# Building a minibinder against a β-strand of a DUF5615 protein

Let us begin with an arginine. It sits between two valines in a β-strand of our target, a bacterial DUF5615 domain-containing protein, and it offers a partner both a positive charge and a long side chain to lean on.

Here is the target: MKLKLDENIPQSAAMRLAALGYDVDTVLDEQLGGRSDEHVWAAAQAEDRFLVTHDLDFSDTRKFEPGKHAGVLIVRLPDSEQWRVGDHLVAWFSDSDARTWERCMVVATLRKVRVVRGATVQR

And here is our 65-residue starting binder: QEIITLTVEYIYMNPEDEPEPIDEDEYAAVQNMAEEMAEEILKEEGSRRRLRVVFTFRYRRRRRR

A model of the two together, with the target as the first chain:
């Protein structure tokens, strides 16, 4: 499973996820002015990478339809837990079925993970 | 008539916690999201479709070494 970590995810988290066997890439941009959500998304899609981000804009399933993209996990942690986001990412991605989250919209919190899968059509 | 099935899975991180019920606000938000997705999928003229939302629940499972 190939991952792309948004710029707000620490490099130490990238290294820990790689140790779990994920192919991890990061957005290495130390200049934060003018960043576009569309730019980050486009890079993830072009590389067929599952995006890890804090940005709730990606939860809009009209704009980012599950099943039609490489997938996204949105980190939803209280401010008191952000300092250890790496621990939480390792916990979430240590799930035995986490590789099935490709093409899904995922919202991950302290207590639960919500996975929205691409729709299926039956006749 | 075609059936659009949207699957929403909840994974509880602590196996010692009882799964919390989905409150009414969260349930309504997921249903609205599902209806919006169905609308996007149902772009075919004259097509009639039914929406089904499936909720599944489990505890987190770690891989063994």
């Amino acid at each position: 499973m190939k991952l792309k970590l948004d710029e707000n995810i620490p490099q130490s988290a990238a290294m820990r996820l790689a140790a779990l066997g994920y192919d991890v890439d990061t957005v290495l941009d130390e200049q934060l002015g003018g960043r576009s959500d569309e730019h980050v998304w486009a890079a993830a899609q072009a590389e067929d990478r599952f995006l890890v981000t804090h940005d709730l804009d990606f939860s809009d399933t009209r704009k980012f339809e599950p099943g039609k993209h490489a997938g996204v996990l949105i980190v939803r942690l209280p401010d008191s837990e952000q300092w250890r986001v790496g621990d939480h990412l390792v916990a979430w991605f240590s799930d035995s079925d986490a590789r099935t989250w490709e093409r899904c919209m995922v919202v991950a919190t302290l207590r639960k993970v919500r996975v929205v899968r691409g729709a299926t059509v039956q006749r | 008539q075609e059936i659009i099935t949207l699957t929403v899975e909840y994974i509880y991180m602590n196996p010692e916690d009882e799964p919390e019920p989905i409150d009414e606000d969260e349930y309504a938000a997921v249903q609205n999201m599902a209806e919006e997705m169905a609308e996007e999928i149902l772009k075919e003229e004259g097509s009639r479709r039914r929406l089904r939302v499936v909720f599944t629940f489990r505890y987190r499972r770690r891989r063994r070494r």

Every structure and every change in binding we discuss comes from a computer model, with no experiment behind it.

That arginine is the target's R114. The binder's first strand pairs with the target's backbone from R111 to Q122, its helix lies against target T61, R62 and P66, and its second strand and arginine-rich tail meet target D95 to D97. Each design makes three substitutions in the running best, and we carry them forward only if computed binding goes up.

## The paired strand and its neighbors

Design 1, T5S/V8W/Y10V, is predicted to be very harmful. Binder T5 pairs with the backbone of target T120, while V8 and Y10 both rest on target R114. The variant has no reliable pose, so we can only suspect that tryptophan crowds that surface or that valine covers too little of it.

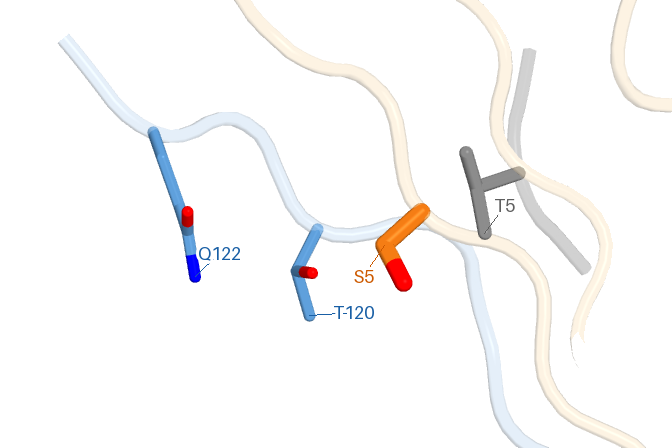
T5S near target T120 and Q122, with the old side chain in gray, the new one in orange and target residues in blue. These views use one predicted model apiece and draw its polar contacts as dashes; the text goes by what most predictions agree on, which may be fewer bonds.

With design 2, V8A/R52K/R61I, computed binding goes down sharply, and the model cannot place the binder with confidence. Alanine offers less surface to target R114 and V116, and isoleucine cannot keep R61's salt bridge to target D97. Either could matter.

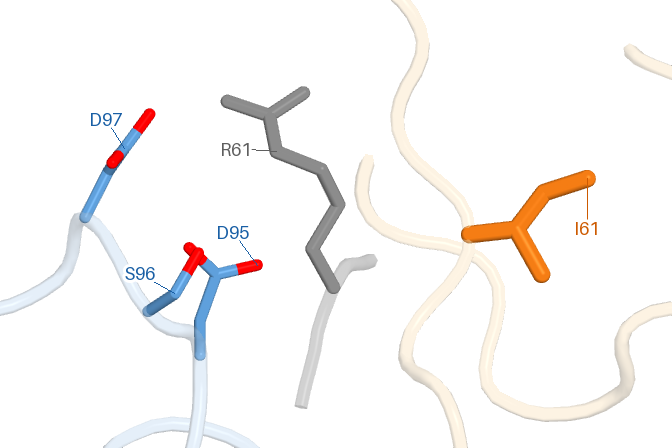
R61I, overlaid on the earlier pose, beside target D95, S96 and D97.

Design 3, E9R/E20D/R58E, is predicted to be harmful. Binder position 9 trades its salt bridge to target R117 for one to D97, position 58 loses target D95 and D97, and D20 hardly reaches target R111. The charge reversals seem a poor exchange, and backbone pairing near the binder's N-terminus slips too.

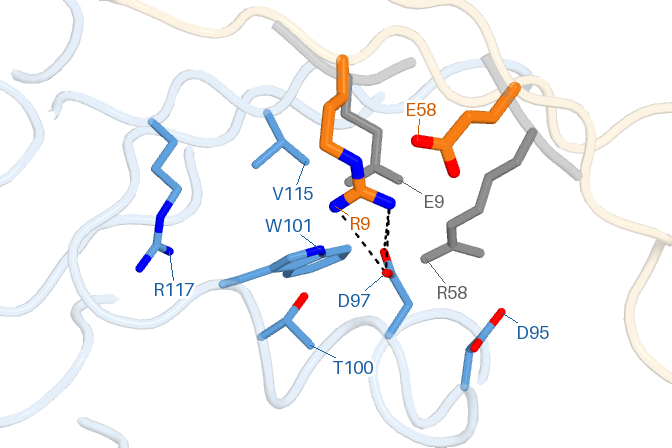
E9R and R58E with target D95, D97, W101 and R117.

T7S/E9T/Y10D, design 4, is predicted to be harmless but no gain, so we leave it behind. Binder positions 7 and 9 keep their backbone hydrogen bonds while losing side-chain contacts with target R117. D10 adds salt bridges to target K112 and R114, which may compensate.

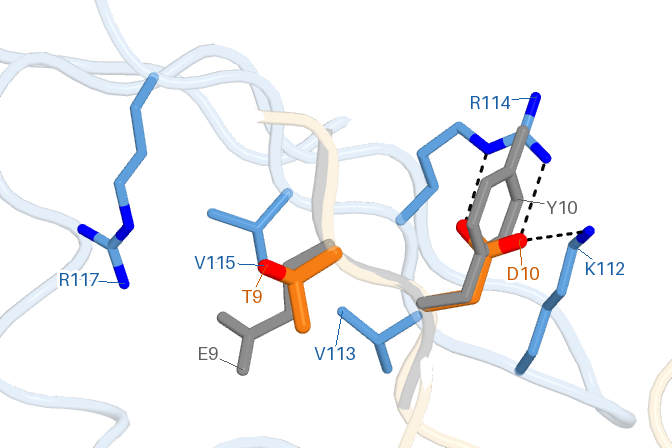
Y10D and E9T against target K112, R114 and R117.

Computed binding goes far down in design 5, L6P/D17E/R61H, and no dependable pose emerges. Binder L6 only grazes the target, but proline lacks an amide hydrogen and could distort the pairing strand. Replacing R61 also removes an arginine from beside target D97.

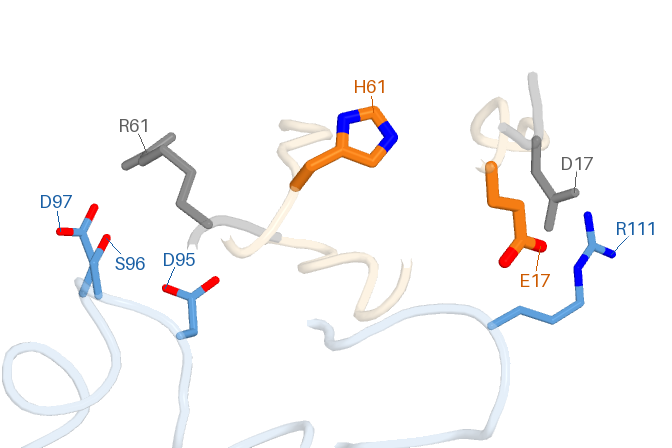
R61H and D17E, overlaid on the earlier pose, with target D95, D97 and R111.

Design 6, T7Y/E20D/E36M, sends computed binding down. Y7 keeps the backbone bond to target R117 but loses threonine's packing, and D20 still pairs with target R111. M36 touches target R62 without glutamate's salt bridge, a plausible cost.

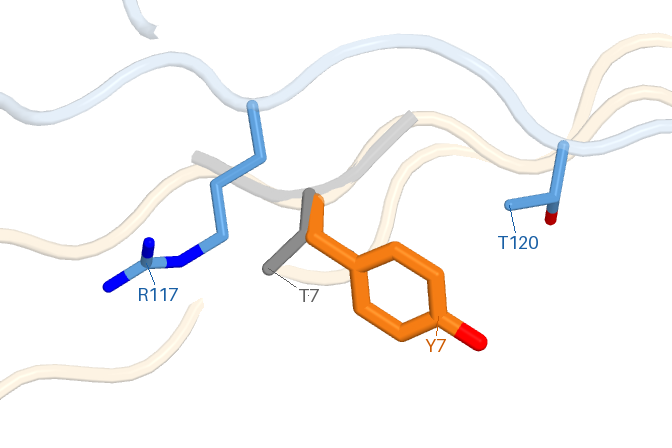
T7Y beside target R117 and T120.

## The helix and the start of the strand

In design 7, I3T/A29E/R65Q, computed binding goes up, and we have a new running best. T3 keeps the backbone bond to target Q122, and position 65 makes no lasting contact before or after. On the helix, where alanine had no steady partner, E29 reaches target R114. That salt bridge is the likeliest explanation, though binder D17 also gains one with target R111.

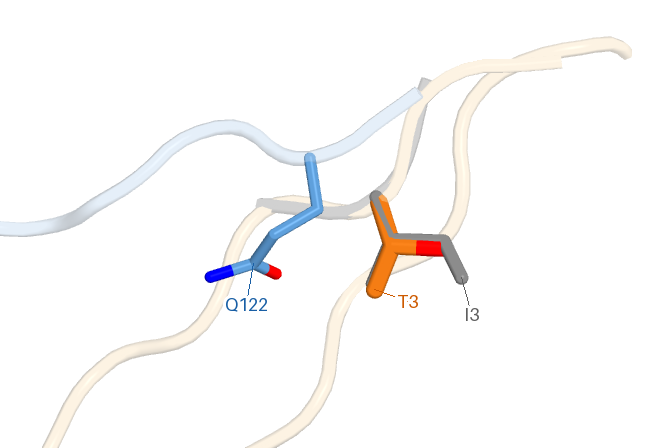
I3T next to target Q122.

Design 8, E20V/E26Q/I41F, is predicted to be harmful. Neutralizing the two binder glutamates removes salt bridges to target R111, K112 and R114, probably a poor move on so basic a surface. Meanwhile, position 41 shifts its packing from target E65 to V121.

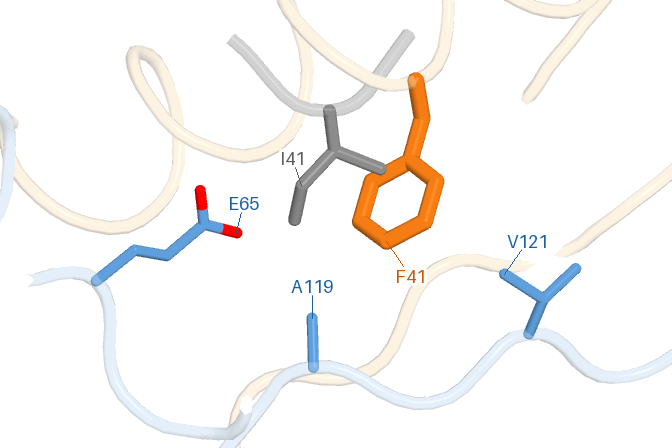
I41F with target E65, A119 and V121.

For design 9, E2A/Y12R/E29F, computed binding again goes down. A2 loses the salt bridge to target R123, and F29 merely lies against target R114, where glutamate paired with its charge. R12 replaces tyrosine's packing on target K112 with a positive charge, which may be unwelcome there.

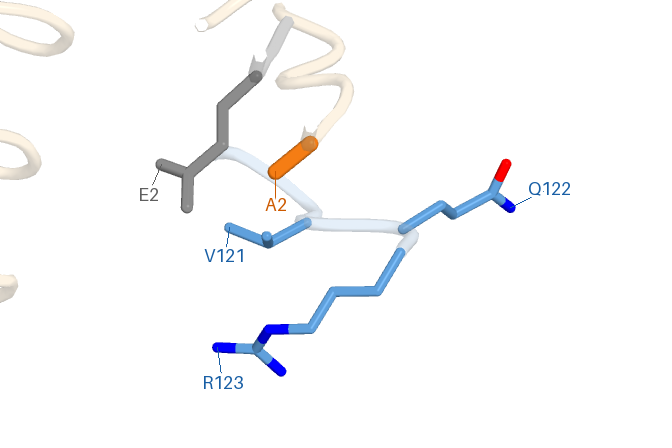
E2A near target V121, Q122 and R123.

Design 10, E2D/N32Q/A34G, is predicted to be helpful and becomes the running best. D2 keeps the salt bridge to target R123 but stops packing on V121, and neither helix position has a steady target contact, before or after. Binder M37 gains target E65, while binder R58 loses its salt bridges. These contacts do not explain the gain.

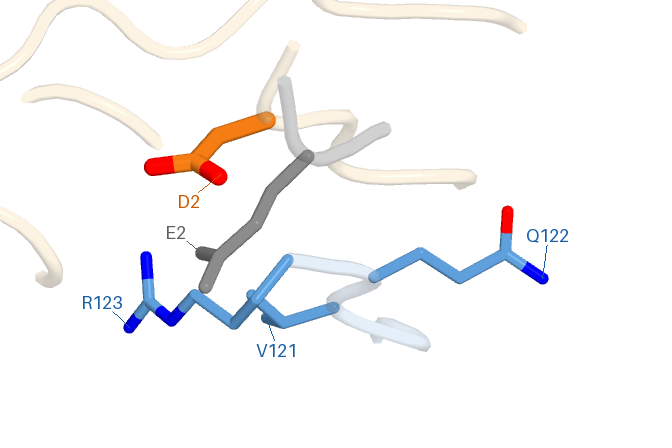
E2D beside target V121, Q122 and R123.

## The far end of the strand and the basic tail

Design 11, T5R/I11L/Q65H, takes computed binding down, although R5 adds a hydrogen bond to target Q122. L11 leaves target W101 for D95 and V113, and H65 loses the contacts with target S94 and S96 that Q65 makes in the running best. Isoleucine's branched shape may suit the tryptophan better.

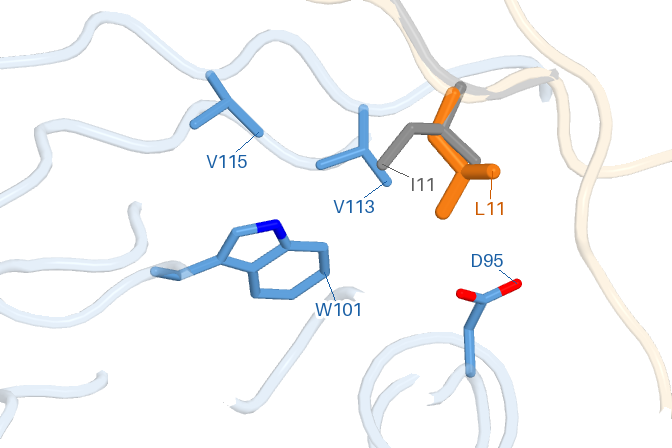
I11L among target D95, W101, V113 and V115.

V8I/M13S/M33Y, design 12, is predicted to be severely harmful. I8 keeps valine's contacts, and Y33 moves off target V116 toward E65 and P66. S13 gains a hydrogen bond to the backbone of target L110 but gives up methionine's packing on A91, W92 and R111. Uncovering that partly hydrophobic patch is my leading suspect.

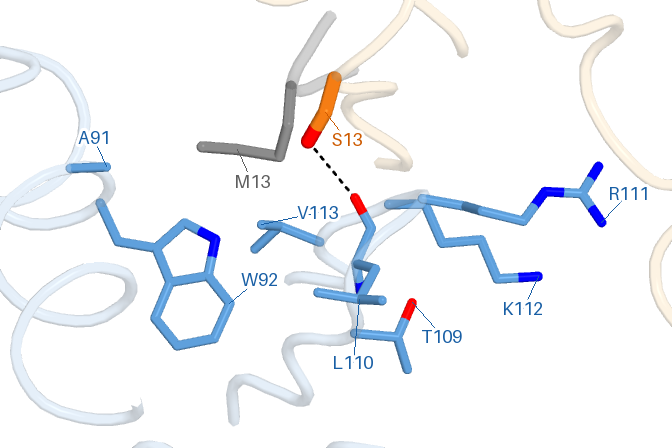
M13S with target A91, W92, L110 and R111.

Design 13, Y10Q/R49S/R63T, also drives computed binding far down. Q10 hydrogen-bonds to target K112 and R114 but stops packing on R114, and S49 removes a like charge near target R123. T63 trades arginine's bonds to target D95, S96 and D97 for one to S94. Since design 4 tolerates a change at position 10, the tail may be the costlier loss.

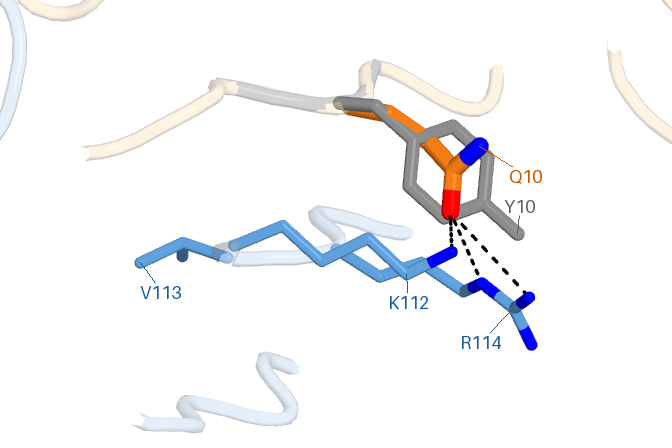
Y10Q against target K112, V113 and R114.

Computed binding goes down with design 14, E26T/R60M/Q65E. T26 loses the salt bridges to target K112 and R114, and E65 on the binder lets go of target S94 and S96. M60 packs on target W92 and D95, where arginine pairs with D95 and D97. Binder R58 takes over those pairings, apparently without making up the difference.

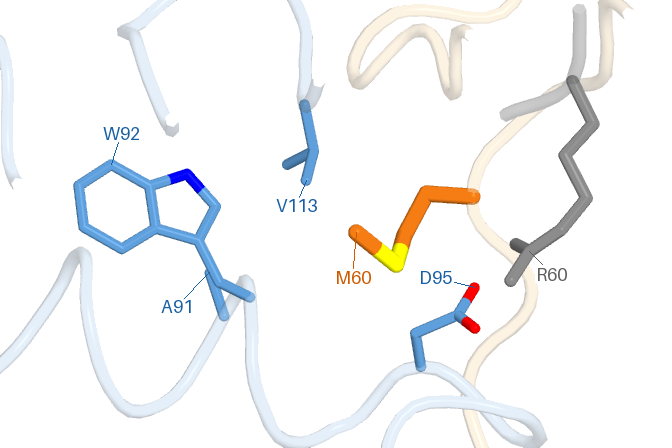
R60M, with the old binder overlaid on the new pose, near target A91, W92 and D95.

Design 15, E26T/R60L/R62K, is likewise predicted to be harmful. The same salt bridges disappear at binder positions 26 and 60, with L60 only resting on target D95. K62 loses arginine's hydrogen bonds to target A91 and S94. Three declines now involve replacing E26, which suggests its charge matters, though it never changes alone.

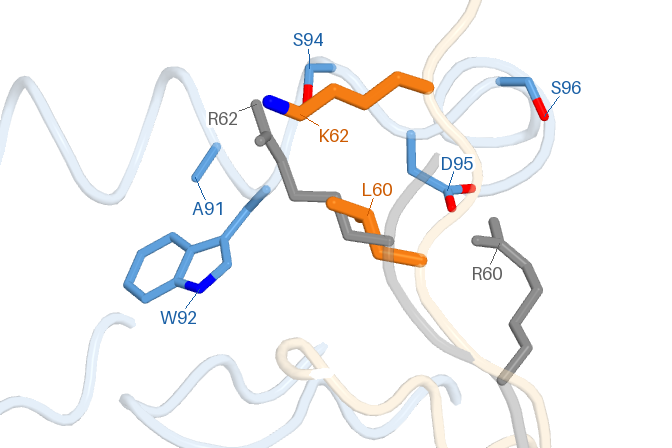
R60L and R62K, with the old binder overlaid on the new pose, near target A91, S94 and D95.

## Along the strand and the helix flank

In design 16, I4W/E9D/L51D, computed binding goes down. W4 extends its packing from target A119 to T120 and V121, and D9 keeps the salt bridge to target R117. Binder I11, however, comes off target W101. Position 51 has no steady target contact, so aspartate there may act by unsettling the binder's own fold.

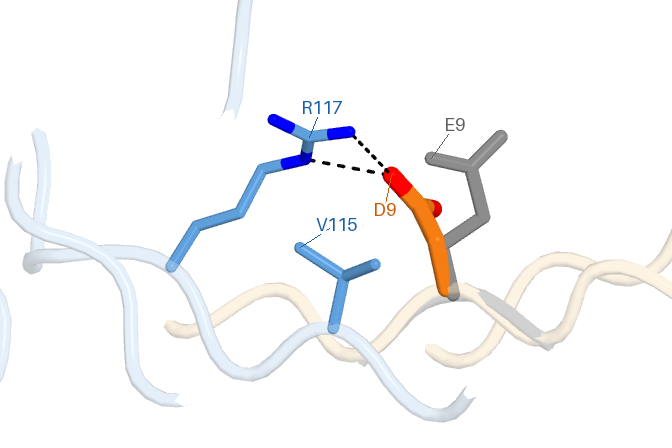
E9D with target V115 and R117.

Design 17, D2W/I4N/T5M, is predicted to be highly harmful, and its pose is too uncertain to read. It replaces the binder's partners for target R123, A119 and T120 all at once. Asparagine and methionine also replace two β-branched residues, which might weaken the strand.

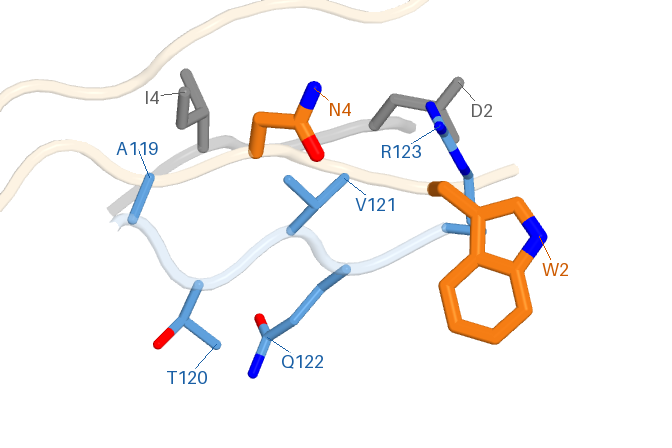
D2W and I4N, overlaid on the earlier pose, along target A119 to R123.

Design 18, D2I/T7N/E20K, is predicted to be helpful and takes over as the running best. I2 gives up the salt bridge to target R123, N7 keeps only the backbone bond to target R117, and position 20 has no steady contact either way. Binder I4 and M13 gain packing on target V121 and V113, so the strand may sit more snugly, but we cannot credit any one substitution.

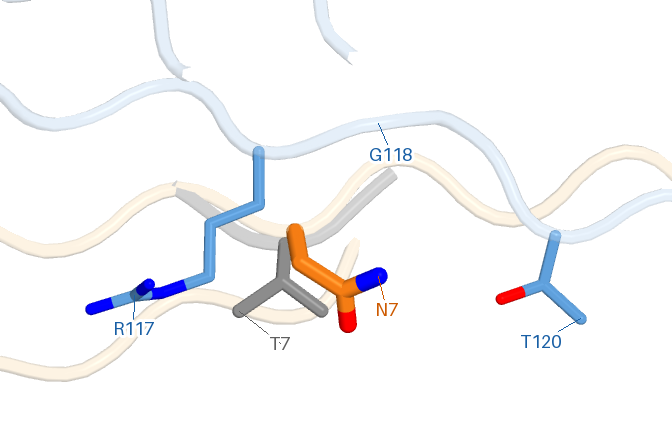
T7N beside target R117, G118 and T120.

With design 19, K20E/D25E/E36H, computed binding goes down. E20 only brushes target R111, position 25 stays free of lasting contacts, and H36 rests on target R62 as glutamate does. The new packing by binder I4 and M13 disappears, along with V30's contact with target R114, which may account for the decline.

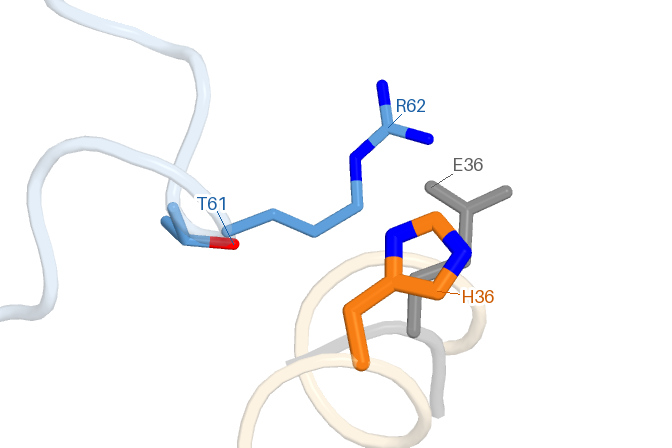
E36H near target T61 and R62.

## The whole interface

The best overall is design 18, which also carries the substitutions of designs 7 and 10, with position 2 ending as isoleucine. Its predicted binding is far above that of the start, and the model is confident of its interface.

Its sequence is: QITITLNVEYIYMNPEDEPKPIDEDEYAEVQQMGEEMAEEILKEEGSRRRLRVVFTFRYRRRRRQ

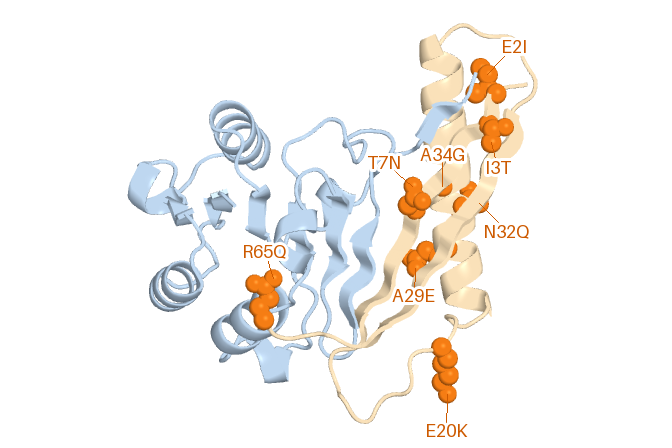
The final complex, with the target in pale blue, the binder in pale orange and side chains that differ from the start as orange spheres.

So what does this target want? Our substitutions always come in threes, so each preference is an inference. The predictions favor a regular binder strand whose positions 3, 5, 7, 9, 11 and 13 hydrogen-bond to the target's backbone. Along it, they favor compact hydrophobic residues at 4 and 8, isoleucine at 11 against target W101, and methionine at 13 against target A91 and W92. Position 10 meets target K112 and R114 with tyrosine, and aspartate appears tolerable.

They also favor matched charges: helix glutamates at 26 and 29 for that basic pair, and arginines at 60 and 63 for target D95 and D97. Binder M33 and M37 add packing around target T61, whereas acids at binder positions 2 and 20 appear dispensable.

The predictions argue against proline in the pairing strand, a small polar residue at 13, and stripping charge from the helix face or the tail. Above all, they favor keeping the strand paired, with packing and negative charge gathered around the target's R114.